# Fitting a minibinder to a NifU N-terminal domain

The target is the NIF system FeS cluster assembly NifU N-terminal domain-containing protein from the Parcubacteria group. Its site mixes exposed cysteines, acids and arginines with nonpolar side chains and stretches of loop backbone. A binder has to cover the greasy parts while replacing the hydrogen bonds that the polar parts make with water. All structures and outcomes here come from computation, and none has been measured.

Target sequence: MSNSSLYRQEILDHARNPRNFGKLQKADASIHEANLSCGDEVTLYLKYKKDTVSEAAFEGRGCILCLAGASMLTEKITGKKINDMKKLKVENILKLFGSQITPSRQKCALLSFEALTKVANKL

Starting binder, 65 residues: PVEFRSREHALRQFRRAFEDILYMYEEQGVSEEELEEQLDALEEFYPWIDHGEYRRRYRRLVRRR

In silico complex, binder last:
């Protein structure tokens, strides 16, 4: 397989033009996460319809990895069954980046997933 | 619509991204061409930061390999 560069144009596009960016009106769930060491922050918004995530959105400020991660996560979970969303693991999210991320940078990349995990734990 | 808390926050995040790119070159076998493409992309993302010092540091590292 080709080695994918972490800061390739696809990743930068997600950070620069994040999908699903913005507050959801009347979201069914909303969770804020912050990385205290670097100041990145994300708020994840979800709406459900039946057993499905009907809408996913986020707001935030942060590094390329934080914003791209949230952009790709919201794309991945929109339309997904809630039970399938709850089965997502760190490795599923890290695969979206297409290259290895050191443990110290994984916290940035996974900030939105931490928010998702907290939402999932309340369901 | 990339937003940062401050110029300091943005500079910190740029430095971390720069260190990631160096790590990929040193440890993951990313080619010099790919490394340069990523550095160019960072300059587009953070155009207000002076990249000269970071480019000089990168070039010293690559020349010693």

The binder meets the site with its N-terminal loop and first two helices. Each mutant is made from the current lead, initially this starting sequence, and compared with it. Swaps always refer to the binder.

## 1. F4G+Q38L+Y46F

Against the target, the F4G+Q38L+Y46F mutant is predicted to perform worse than the current lead. In the lead, Q38 on helix 2 hydrogen-bonds to the backbone of target L6 and Y7, loop residue F4 rests on target G62, and Y46 grazes target I64. The mutant has no reliable bound structure. Leucine cannot make the amide's hydrogen bonds, a plausible cost, though the loss of the F4 ring or Y46 hydroxyl could also matter.

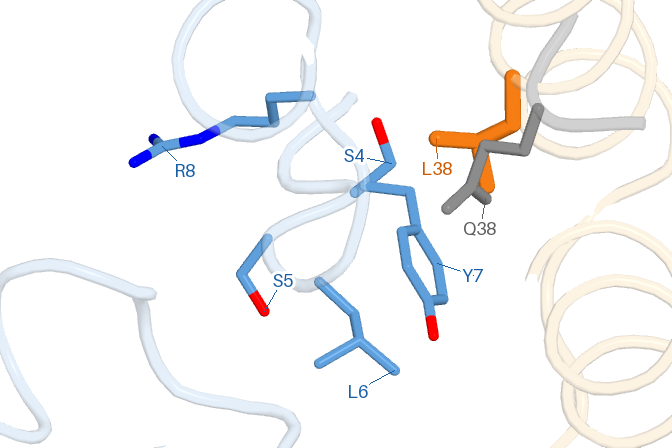
Q38L beside target S5, L6 and Y7, with the old side chain in gray, the new one in orange and target residues in blue. Each close-up shows one of several predicted models, with close polar atoms joined by dashes; a bond that most other predictions lack is treated as absent in the text.

## 2. H9Q

H9Q likely leaves complex formation about where it was. On helix 1, H9 hydrogen-bonds to target D40 and the backbone of target C38, whereas glutamine only brushes target G39 and R61. Binder Q13 also loses its bond to D40. New packing, of binder R16 on target C38 and binder Y46 on target I64, may compensate. The lead keeps histidine.

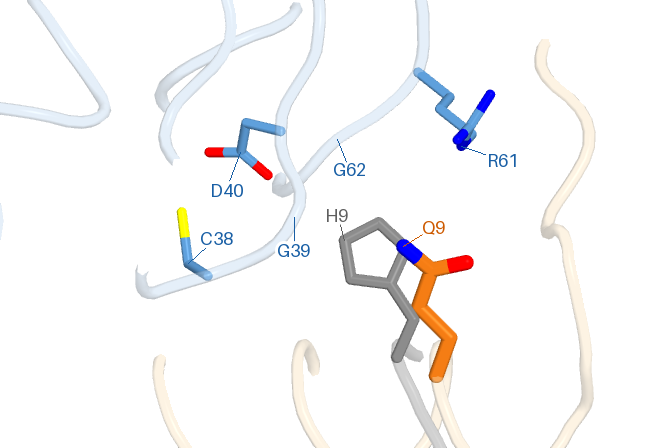
H9Q near target C38, G39, D40 and R61.

## 3. A17W+D20I+M24V

Applied to the current lead, A17W+D20I+M24V is predicted to disfavor binding. These helix 1 positions line up along the target: A17 touches Y7, M24 touches L6, and D20 hydrogen-bonds to Y7 and forms a salt bridge with R105. No convincing complex emerges for the mutant. Isoleucine removes the carboxylate serving both polar partners and tryptophan may crowd Y7, but the effects cannot be separated.

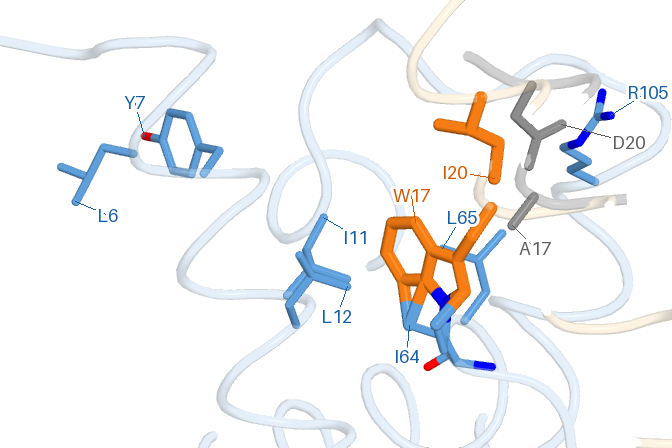
D20I and A17W with target Y7, I64 and R105.

## 4. R5Q+L42T+F45I

The R5Q+L42T+F45I mutant is a weaker predicted binder than the current lead. Loop residue R5 pairs with target E41. On helix 2, F45 lies against target A15, R16 and I64, while L42 sits at the edge of the contact. The mutant's placement is uncertain. It gives up both a charge pair and a broad aromatic face, and it puts two β-branched residues, which helices tend to dislike, into helix 2.

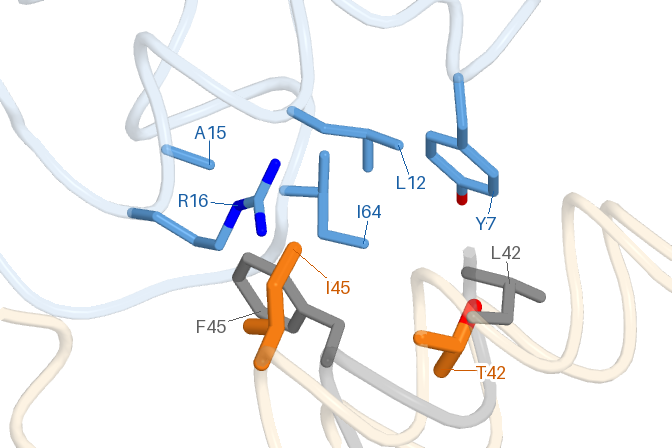
F45I and L42T near target Y7, A15, R16 and I64.

## 5. A41G

Under A41G, the predicted affinity moves upward. The alanine methyl on helix 2 packs against target L12, and glycine only skims target Q9 and L12. Binder F4 loses its packing on target G62, and binder R12 its bond to the backbone of target C38. These losses do not explain the gain, although removing the methyl might let the helix settle more comfortably. A41G becomes the current lead.

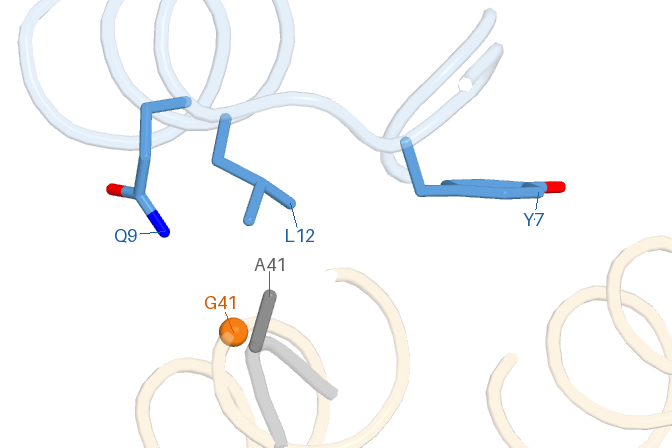
A41G facing target Y7, Q9 and L12.

## 6. E3A+Q13N+I21E

For E3A+Q13N+I21E, the model expects binding to fall sharply. In the lead, E3 makes little contact, Q13 hydrogen-bonds to target D40 and rests on target C63, and I21 covers target Y7. The mutant finds no dependable position on the target. Asparagine may be too short to stand in for Q13, and glutamate puts a charge where a nonpolar side chain met the tyrosine.

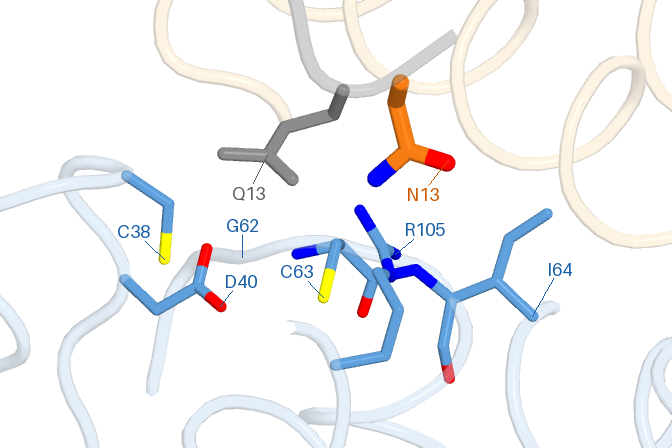
Q13N among target C38, D40, G62 and C63.

## 7. F4R+A17V+E44L

Against the target, F4R+A17V+E44L is predicted to perform far worse than the current lead. Beforehand, F4 grazes target R61 and G62, A17 packs on target Y7, and the backbone of E44 hydrogen-bonds to target R16. Afterwards, no bound arrangement is trustworthy. Adding an arginine near one target arginine and removing an acid near another could both be electrostatically costly, and a branched valine may fit poorly beside Y7.

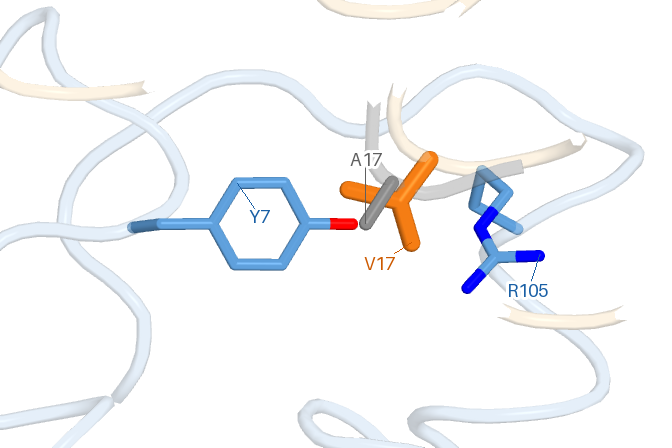
A17V next to target Y7 and R105.

## 8. A17D+M24E+E36R

A17D+M24E+E36R likely favors complex formation. Where alanine only touched target Y7, D17 hydrogen-bonds to that tyrosine and to the backbone of target I64, and forms a salt bridge with target R105. M24 packed on target L6 and Y7. E24 still touches L6 and adds hydrogen bonds to its backbone and to target S5, while binder Q38 gives up its own bond to the L6 backbone. Position 36 has no lasting target contact as either residue.

The two acids are the probable contributors, since they meet hydrogen-bond donors that nonpolar side chains cannot satisfy, but neither is tested alone. All three swaps join the current lead.

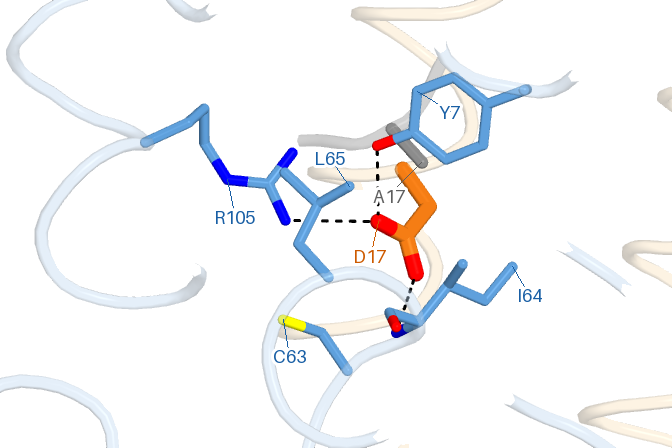
A17D with target Y7, I64 and R105.

## 9. D20E+G41W+F45T

Applied to the current lead, D20E+G41W+F45T is expected to disfavor binding strongly. D20 bridges target Y7 and R105, G41 lies close to target L12 and R16, and F45 spans target A15, R16, C63 and I64. The mutant yields no credible complex. Tryptophan probably needs more room than position 41 offers, threonine cannot cover the area of a phenyl ring, and the longer acid may sit out of register.

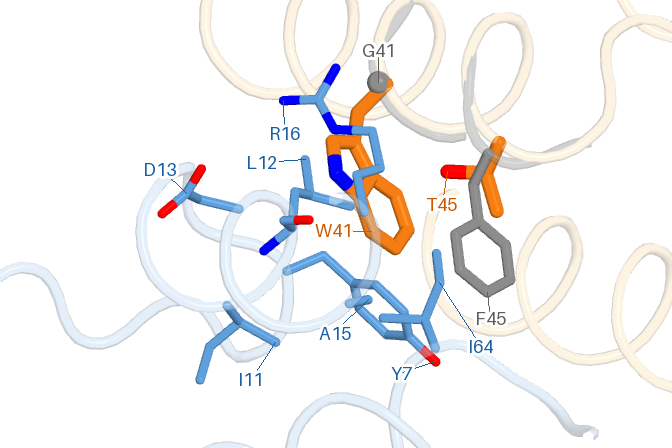
F45T and G41W laid onto the earlier design's pose, near target L12, A15, R16 and I64.

## 10. Q13L

The Q13L mutant is predicted to be a much weaker binder than the current lead. Glutamine nestles against target C38, D40 and C63 and hydrogen-bonds to D40. Leucine touches only target G62 and C63, and the binder shifts on the site. Binder H9 loses its bond to D40 and binder R12 its bond to the C38 backbone, and a new salt bridge from binder E24 to target R105 does not make up the difference. This lone swap suggests that the pocket needs a polar group at position 13.

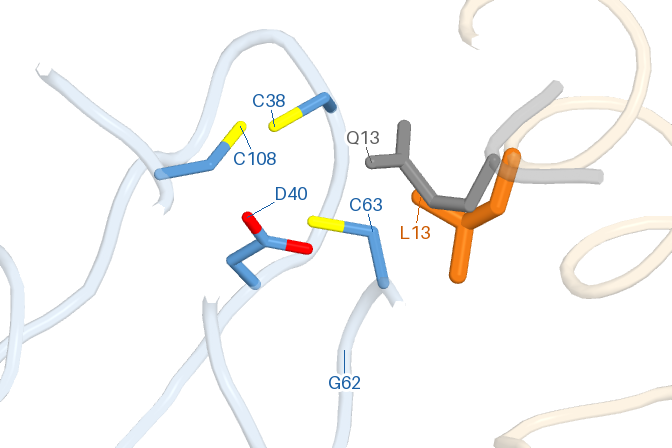
Q13L amid target C38, D40, G62 and C63.

## 11. E3F+L35F+H51E

Under E3F+L35F+H51E, the computed affinity rises. E3 hardly engages the target, but F3 packs against target P18, F21 and L67 and makes a backbone-to-backbone hydrogen bond with target G62. Binder F45 now reaches L67 too, and binder Q13 bonds to the backbone of target C38, while binder V2 and F4 lose packing.

An aromatic ring suits this nonpolar patch, so E3F is the likeliest cause. Positions 35 and 51 stay off the target, though indirect effects cannot be excluded. All three swaps pass into the current lead.

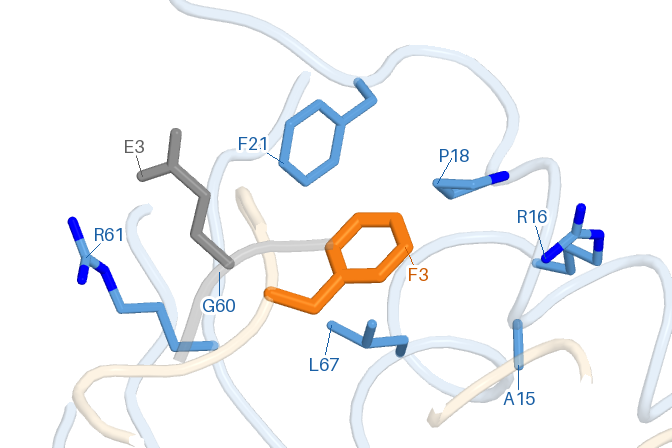
E3F against target P18, F21 and L67.

## 12. F3L+F4G+F45Q

For F3L+F4G+F45Q, the model expects binding to drop steeply. In the lead, F3 and F45 approach target L67 together, covering the surface from F21 to I64, and the backbone of F4 hydrogen-bonds to target R61. The mutant cannot be placed with confidence. Losing both rings plausibly strips away much of the nonpolar contact, and glycine may loosen the loop.

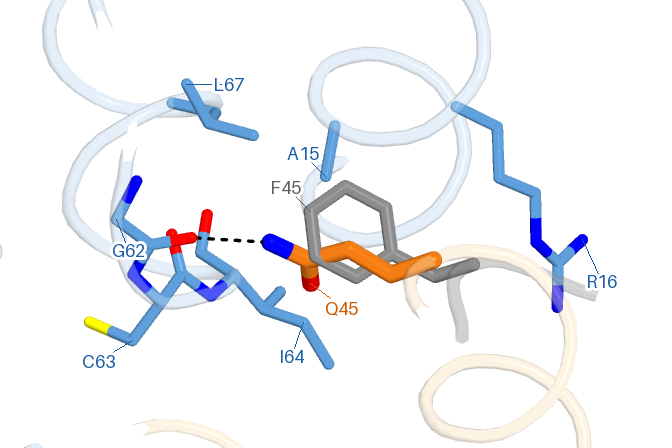
F45Q beside target A15, R16, I64 and L67.

## 13. P1L

Against the target, P1L is predicted to perform on par with the current lead. Neither proline nor leucine holds a contact from the tip of the chain, so the extra nonpolar surface apparently goes unused. Proline stays.

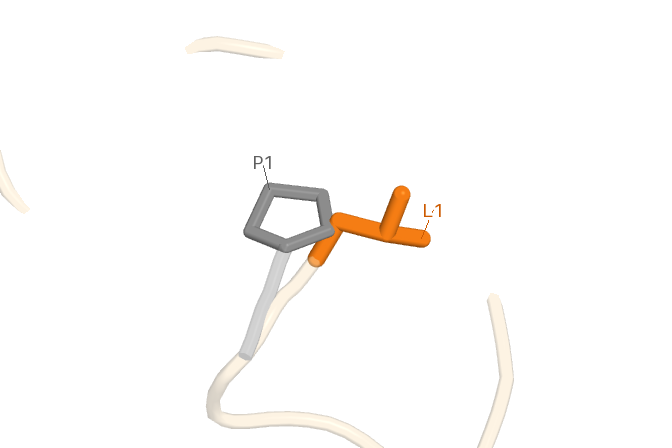
P1L, with no target residue near enough to draw.

## 14. F14M

F14M likely has little effect on complex formation. Position 14 is on helix 1, but neither side chain engages the target, and one nonpolar residue seems to substitute for the other. The swap is not kept.

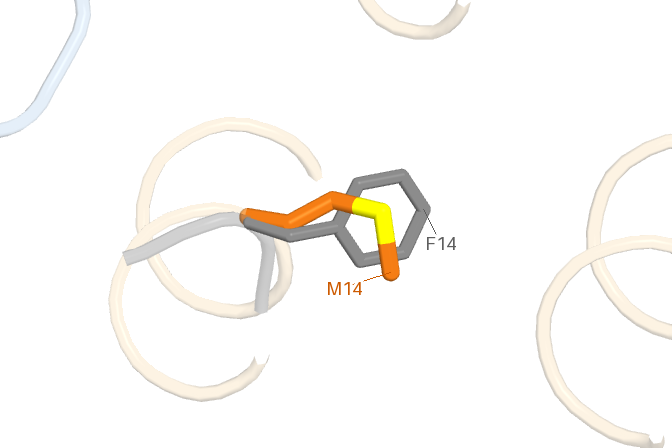
F14M, with no target residue within drawing range.

## 15. Q28K

Applied to the current lead, Q28K is predicted to be roughly binding-neutral. This loop position after helix 1 makes no persistent target contact as either residue, so the added charge has no partner across the interface. Glutamine remains.

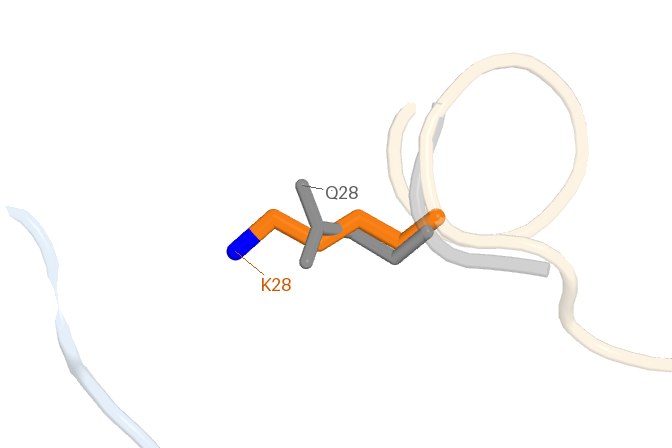
Q28K, with no target residue close enough to show.

## 16. Q13L+V30L+L42M

The Q13L+V30L+L42M mutant is expected to bind more weakly than the current lead. Leucine at 13 forfeits the hydrogen bond to the backbone of target C38 and lies on target G62 and C63, and binder H9 again loses target D40. L30 drops the faint contact of V30 with target S5, while M42 gains packing on target Y7. Given mutant 10, Q13L is the main suspect, and the lead is unchanged.

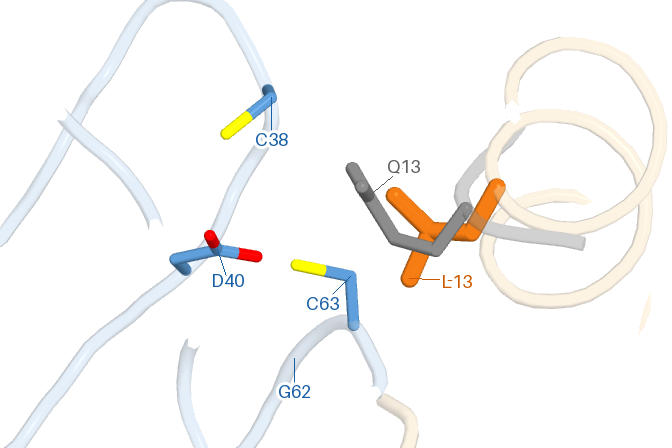
Q13L with target C38, D40, G62 and C63.

## What this target wants from a binder

The best design overall is mutant 11, carrying E3F+A17D+M24E+L35F+E36R+A41G+H51E. It is predicted to bind far better than the starting sequence, with a confidently modelled interface.

Final binder: PVFFRSREHALRQFRRDFEDILYEYEEQGVSEEEFREQLDGLEEFYPWIDEGEYRRRYRRLVRRR

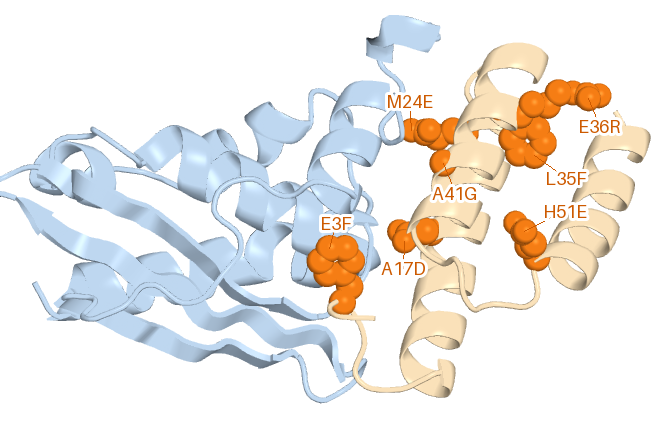
The whole final complex, with the target in pale blue, the binder in pale orange and side chains that differ from the start as orange spheres.

The predictions favor a polar face on helix 1. Binder Q13 supplies an amide for the loop around target C38 and D40. The short acids D17 and D20 share target Y7 and R105, with nonpolar I21 covering the tyrosine. Binder E24 and Q38 hydrogen-bond to target S5 and the backbone just after it.

Beside this network, the predictions favor aromatic rings at binder positions 3 and 45, over the patch formed by target A15, P18, F21, I64 and L67. Position 41 does best as glycine among the residues tried. Positions 1, 9, 14 and 28 each tolerate the one alternative tested.

The clearest thing to avoid is leucine in place of Q13. Replacing F45 or D20, or putting a bulky or branched nonpolar residue at 17, also accompanies weaker predicted binding, though that evidence comes only from combined swaps.